Researcher: This site on Protein yippee-like, from Pezizomycotina, poses a mixed problem: a binder must satisfy a polar loop bearing arginine and asparagine while covering a helical patch of alanine, serine and tyrosine.

The target is: MTAGTERPGEGLQQPTTLHQPSTSESARLSITMGLTYNIYLNSSRIYGCKNCKTHLSNHDDILSRNFRGQHGKAYLFDSVVNVTESEPNERNMTTGRHIVRDIHCRQCKETVGWKYDKAYEASEKYKEGKFILEAELLCTVT

The starting minibinder, of 77 residues, is: MFEILGRELTREQAIKLLAYVPSYGGYDAPKEEEEKFYRIMVAHFSKFSDEEIARHAKHFAENPERKEKMRKFLESQ

Here is the predicted structure of the unmutated complex.
């Protein structure tokens, strides 16, 4: 039972074919992004990107584990690090209209969740400025 | 006073009901984590007008999962 069931809007990039990408999208993105630095978190319990272990947030920054995302469980975090944000996009969610930005691991570029820029319903405004990380895309880092 | 799911509630009780629904029942959440978020949500809903509280309680009851959480809260009162 979740209080804030949120599904990303229909505008999420869906992998539909695998043949394709003509050139290595990963190589092109790596070249265009250049060198980036990561912030290493300094706490007893850290969540990282499941794919590359880049630190994303502290356990203590979890505000709620009562959310759902595209991949099942999702956690609302007060802050995250080492992500890039997409352009803002309006989405109709089960809790109403929101403006969100997908967030991607800075190192490996995998989508890991989203940031709430705006909630139109007053009851949901507590989310503004906060982040969802999808639990299936996280790991604990020791 | 508010009438929610057949029960008459004070403003304080209605605020706690609205705050309860998003705060409890999360995946593997420790109780102290849920209580910390609950206090945030109580503060959040305490700023609402009576009309907003009533409107959001009605909207919560439209979702079956939320409605069941509301019933659990009311039964514990």
């Amino acid at each position: 039972m979740t209080a804030g069931t949120e599904r990303p809007g229909e505008g999420l990039q869906q992998p539909t074919t695998l043949h394709q990408p003509s050139t290595s999208e990963s190589a092109r993105l790596s070249i265009t992004m250049g060198l980036t630095y990561n912030i290493y978190l300094n706490s007893s319990r850290i969540y990282g990107c499941k794919n590359c272990k880049t630190h994303l947030s502290n356990h203590d920054d979890i505000l709620s584990r009562n959310f759902r995302g595209q991949h099942g469980k999702a956690y609302l975090f007060d802050s995250v690090v080492n992500v890039t944000e997409s352009e803002p996009n309006e989405r109709n969610m089960t809790t109403g209209r929101h403006i969100v930005r997908d967030i991607h691991c800075r190192q490996c570029k995998e989508t890991v969740g989203w940031k709430y820029d705006k909630a139109y319903e007053a009851s949901e405004k507590y989310k503004e400025g906060k982040f969802i990380l999808e639990a299936e895309l996280l790991c604990t880092v020791t | 006073m508010f009438e929610i799911l057949g029960r008459e509630l004070t403003r304080e009780q209605a605020i706690k009901l609205l705050a309860y629904v998003p705060s409890y029942g999360g995946y593997d959440a420790p109780k102290e984590e849920e209580e910390k978020f609950y206090r945030i949500m109580v503060a959040h809903f305490s700023k609402f007008s009576d009309e907003e509280i009533a409107r959001h309680a009605k909207h919560f009851a439209e979702n079956p999962e939320r409605k069941e959480k509301m019933r659990k809260f009311l039964e514990s009162q």

Modeller: All structures and outcomes here are computed from models of the interface, not measured. Each variant is built from, and compared with, the best design so far, called the parent. Changes are always in the binder.

Researcher: What do E33F, F48Y and H56Y do together? E33 forms a salt bridge with target R65, F48 rests on target A122 and S123, and H56 hydrogen-bonds to that serine.

Modeller: This variant is expected to be a much weaker binder, and it cannot be placed reliably. Losing the charge pair or crowding the serine could be responsible, but the changes are not separated.

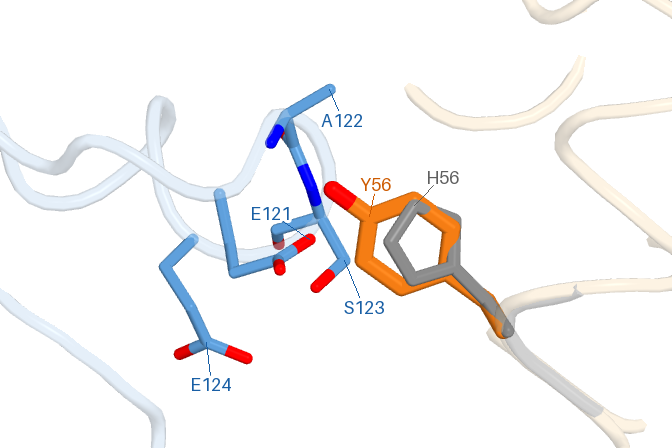
H56Y overlaid on the parent's pose near target E121, A122, S123 and E124, with the old side chain gray, the new one orange and target residues blue. These views use one predicted model apiece and draw its polar contacts as dashes; the text goes by what most predictions agree on, which may be fewer bonds.

Researcher: And R55Y, in helix 3, where arginine pairs with target E121?

Modeller: A much stronger binder is expected, and this becomes the parent. Y55 only grazes E121, while binder S23 and G26 gain backbone hydrogen bonds to target N66. The binder may seat better overall, though the tyrosine's own contacts don't explain why.

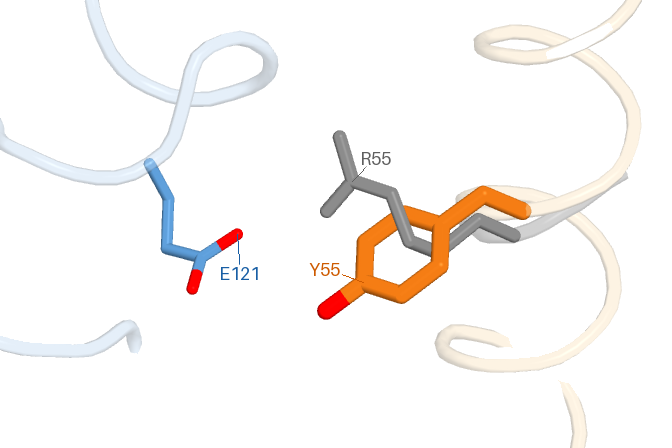
R55Y beside target E121.

Researcher: What about P22L, I53L and K69A? P22, in helix 1, makes a backbone hydrogen bond to target N66. The others, in helices 3 and 4, have no lasting target contact.

Modeller: The variant is expected to be a stronger binder, so all three carry forward. L22 lies against target Y126, while L53 and A69 stay off the interface. Binder H56 regains its hydrogen bond to target S123, but binder S23 and H44 lose theirs to target N66 and A122, respectively. Leucine covering the ring plausibly helps, though its share is not isolated.

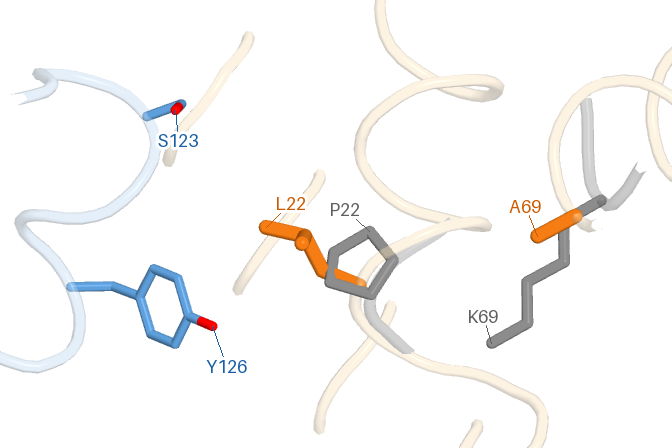
P22L and K69A, with target S123 and Y126.

Researcher: Binder loop residue Y24 has a backbone hydrogen bond to target N66. How does Y24R fare?

Modeller: It is expected to be a far weaker binder. R24 hardly reaches N66. The ring may help shape the loop, or a positive charge may be unwelcome near the target's basic residues.

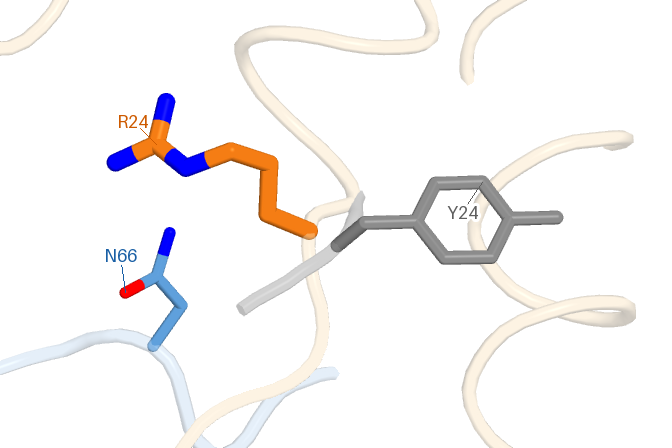
Y24R near target N66.

Researcher: And H56K? This helix 3 histidine sits against target A122 and S123, hydrogen-bonding to the latter.

Modeller: The expectation is a much weaker binder, with no dependable placement. Flexible, charged lysine probably cannot reproduce the compact ring's fit around the serine.

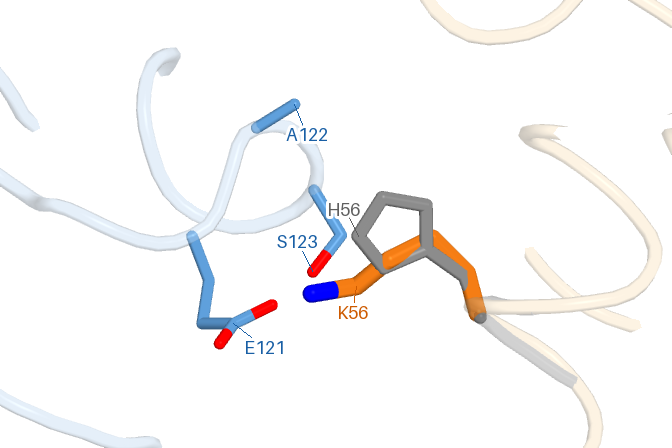
H56K overlaid on the parent's pose, with target E121, A122 and S123.

Researcher: V21, in helix 1, just brushes target N66. What does V21I do?

Modeller: That variant is expected to be a weaker binder. I21 touches N66 just as lightly, and binder E33 adds contact with target I62. These contacts don't account for the decline.

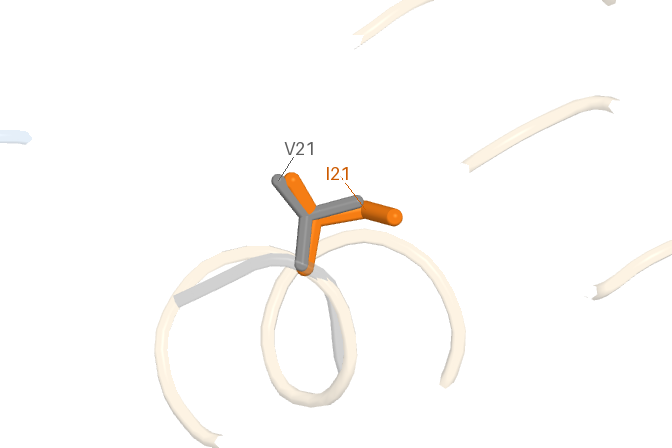
Close-up of V21I, with no target residue near enough to draw.

Researcher: And V21Y, replacing the same valine at the fringe of target N66?

Modeller: A far weaker binder is expected, and no clear bound arrangement emerges. Both larger replacements do worse than valine, suggesting limited room.

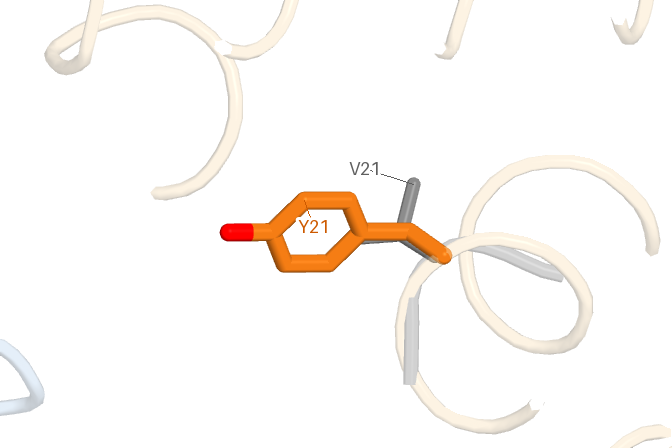
V21Y overlaid on the parent's pose, with no target residue near enough to draw.

Researcher: What happens with E33R? The helix 2 glutamate lies along target R65 and forms a salt bridge with it.

Modeller: This one is expected to be a much weaker binder. R33 puts positive charge beside R65, and the binder shifts. Attraction has probably become repulsion.

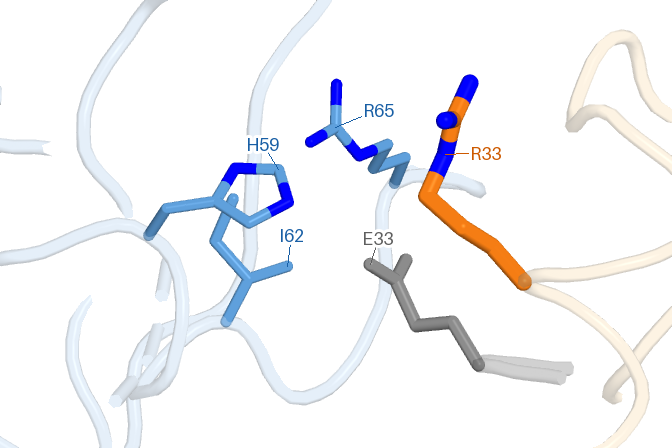
E33R with target H59, I62 and R65.

Researcher: In the parent, loop residue D28 only skims target R65. What about D28E?

Modeller: It is expected to make a much weaker binder, without a reliable pose. Since charge is preserved, the shorter aspartate may be supporting the loop's shape, but the contacts leave this open.

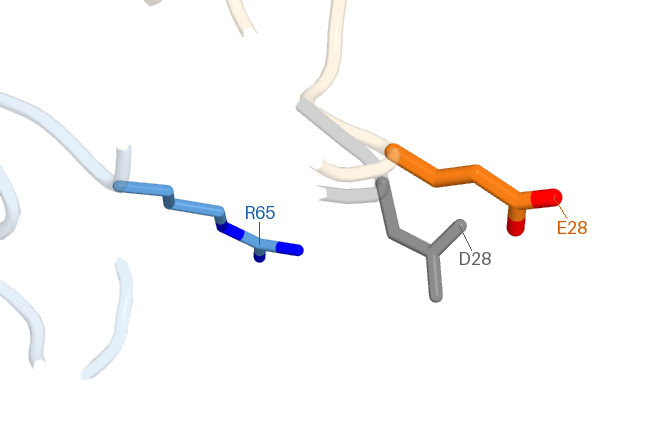
D28E near target R65.

Researcher: How about M41K, H44L and E65Q? In helix 2, M41 touches target Y126 and H44 hydrogen-bonds to target S123's backbone. E65, in helix 4, pairs with target R68.

Modeller: Together they are expected to give a far weaker binder, whose position is uncertain. Burying lysine's charge or losing either polar link could be costly, and no single change can be blamed.

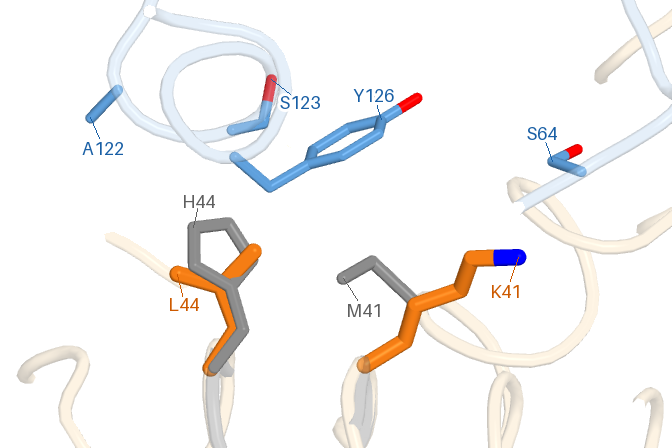
H44L and M41K overlaid on the parent's pose, with target S64, A122, S123 and Y126.

Researcher: And G25F, at a loop glycine that scarcely meets target N66?

Modeller: The expected result is a weaker binder. F25 covers target S64, R65 and N66, and the pose moves. Binder P30 gains contact with R65, and binder E33 hydrogen-bonds to target H59. However, binder Y27 loses its backbone bond to R65 and its contact with target K73, and binder A29 leaves R65. The ring seems to displace a better loop arrangement.

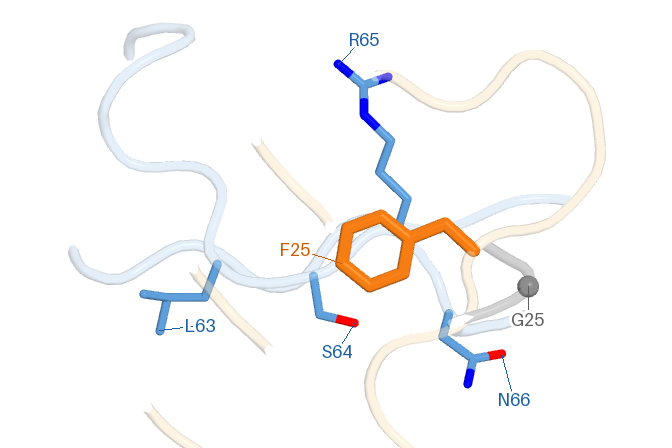
G25F with target L63, S64, R65 and N66.

Researcher: What of T10S, L22P and M41L? T10 is in a loop with no steady target contact, while L22 and M41 both lean on target Y126.

Modeller: Expected binding is about the same, so the parent stays. S10 remains off the interface, P22 only grazes target N66 and Y126, and L41 keeps the Y126 contact. The pose shifts, with binder H44 bonding to target A122's backbone and touching target K125. Gains and losses may cancel.

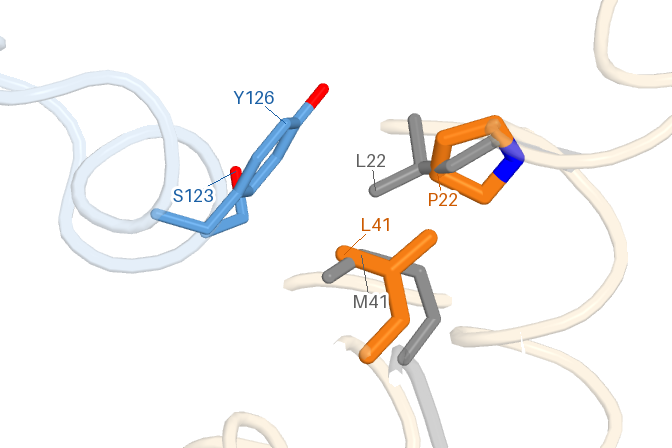
L22P and M41L with target S123 and Y126.

Researcher: What does H44F do, where histidine hydrogen-bonds to the backbone of target S123?

Modeller: It is expected to be a stronger binder and becomes the parent. F44 nestles against target S123, K125 and Y126, and binder E33 adds contact with target I62. Broad nonpolar contact appears to be worth more here than the hydrogen bond.

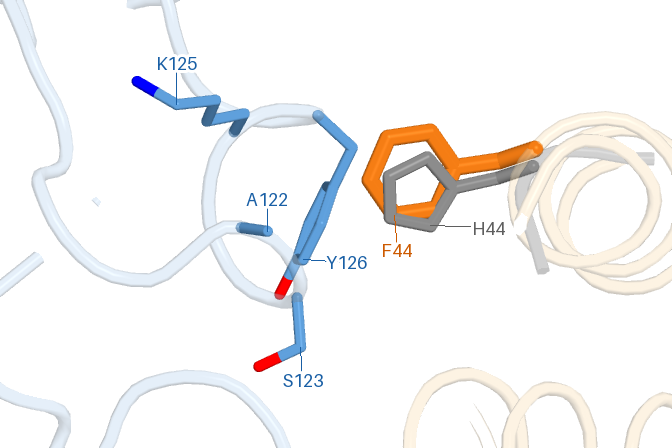
H44F with target A122, S123, K125 and Y126.

Researcher: Loop residue A29 rests against target R65. How does A29K compare?

Modeller: A weaker binder is expected. K29 keeps little contact with R65, although binder Y27 reaches target M1 and binder D28 pairs with target K73. A long, positive side chain probably sits poorly against arginine.

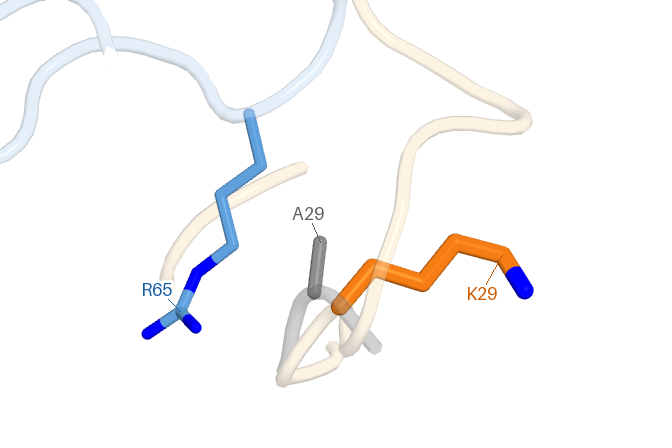
A29K beside target R65.

Researcher: And G26A, where the loop glycine makes a backbone hydrogen bond to target N66?

Modeller: That is expected to be a comparable binder, and the parent is retained. A26 keeps the bond and touches target R65. Binder S23 bonds to N66 and binder D28 pairs with target R65 and K73, but binder Y27 leaves K73. The methyl seems to fit without net benefit.

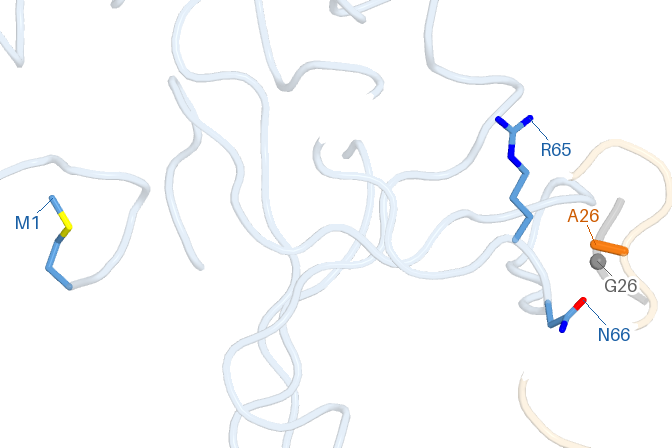
G26A with target M1, R65 and N66.

Researcher: What about A29G, at the alanine lying against target R65?

Modeller: This variant is expected to be a much weaker binder. G29 hardly meets R65, the pose shifts, and binder E33 loses its packing against target I62 and R65, though binder Y55 hydrogen-bonds to target E121. Alongside A29K, this suggests that alanine fills a small space and steadies the loop.

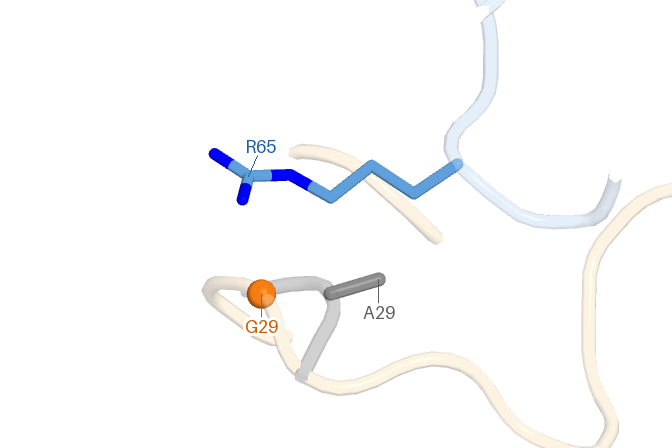
A29G beside target R65.

Researcher: Which design comes out best overall?

Modeller: The one carrying P22L, H44F, I53L, R55Y and K69A. It is expected to be a much stronger binder than the start, and its interface is predicted with confidence.

Its sequence is: MFEILGRELTREQAIKLLAYVLSYGGYDAPKEEEEKFYRIMVAFFSKFSDEELAYHAKHFAENPERKEAMRKFLESQ

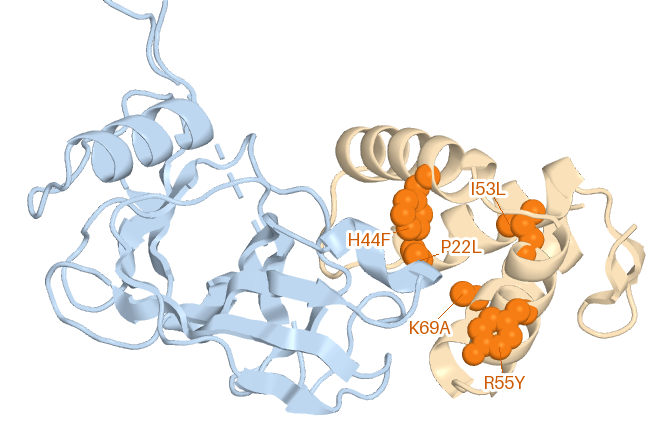
The whole final complex, with the target pale blue, the binder pale orange and side chains that differ from the start as orange spheres.

Researcher: So what does this target want from a binder?

Modeller: The predictions favor nonpolar cover for the target's helical patch: binder L22, F37, M41 and F44 around target Y126, and binder F45, F48 and F60 around target S123, with binder H56 supplying a hydrogen bond.

At the target's polar loop, they favor binder E33's negative charge and A29's small methyl against target R65, plus backbone bonds from binder L22, Y24 and G26 to target N66. Binder E65 and R66 add modelled salt bridges to target R68 and E124, though neither is varied alone. Tyrosine is preferred to arginine at binder position 55, despite little direct contact.

They disfavor positive side chains at binder positions 24, 29, 33 and 56, extra bulk at 21 and 25, a longer acid at 28, and glycine at 29.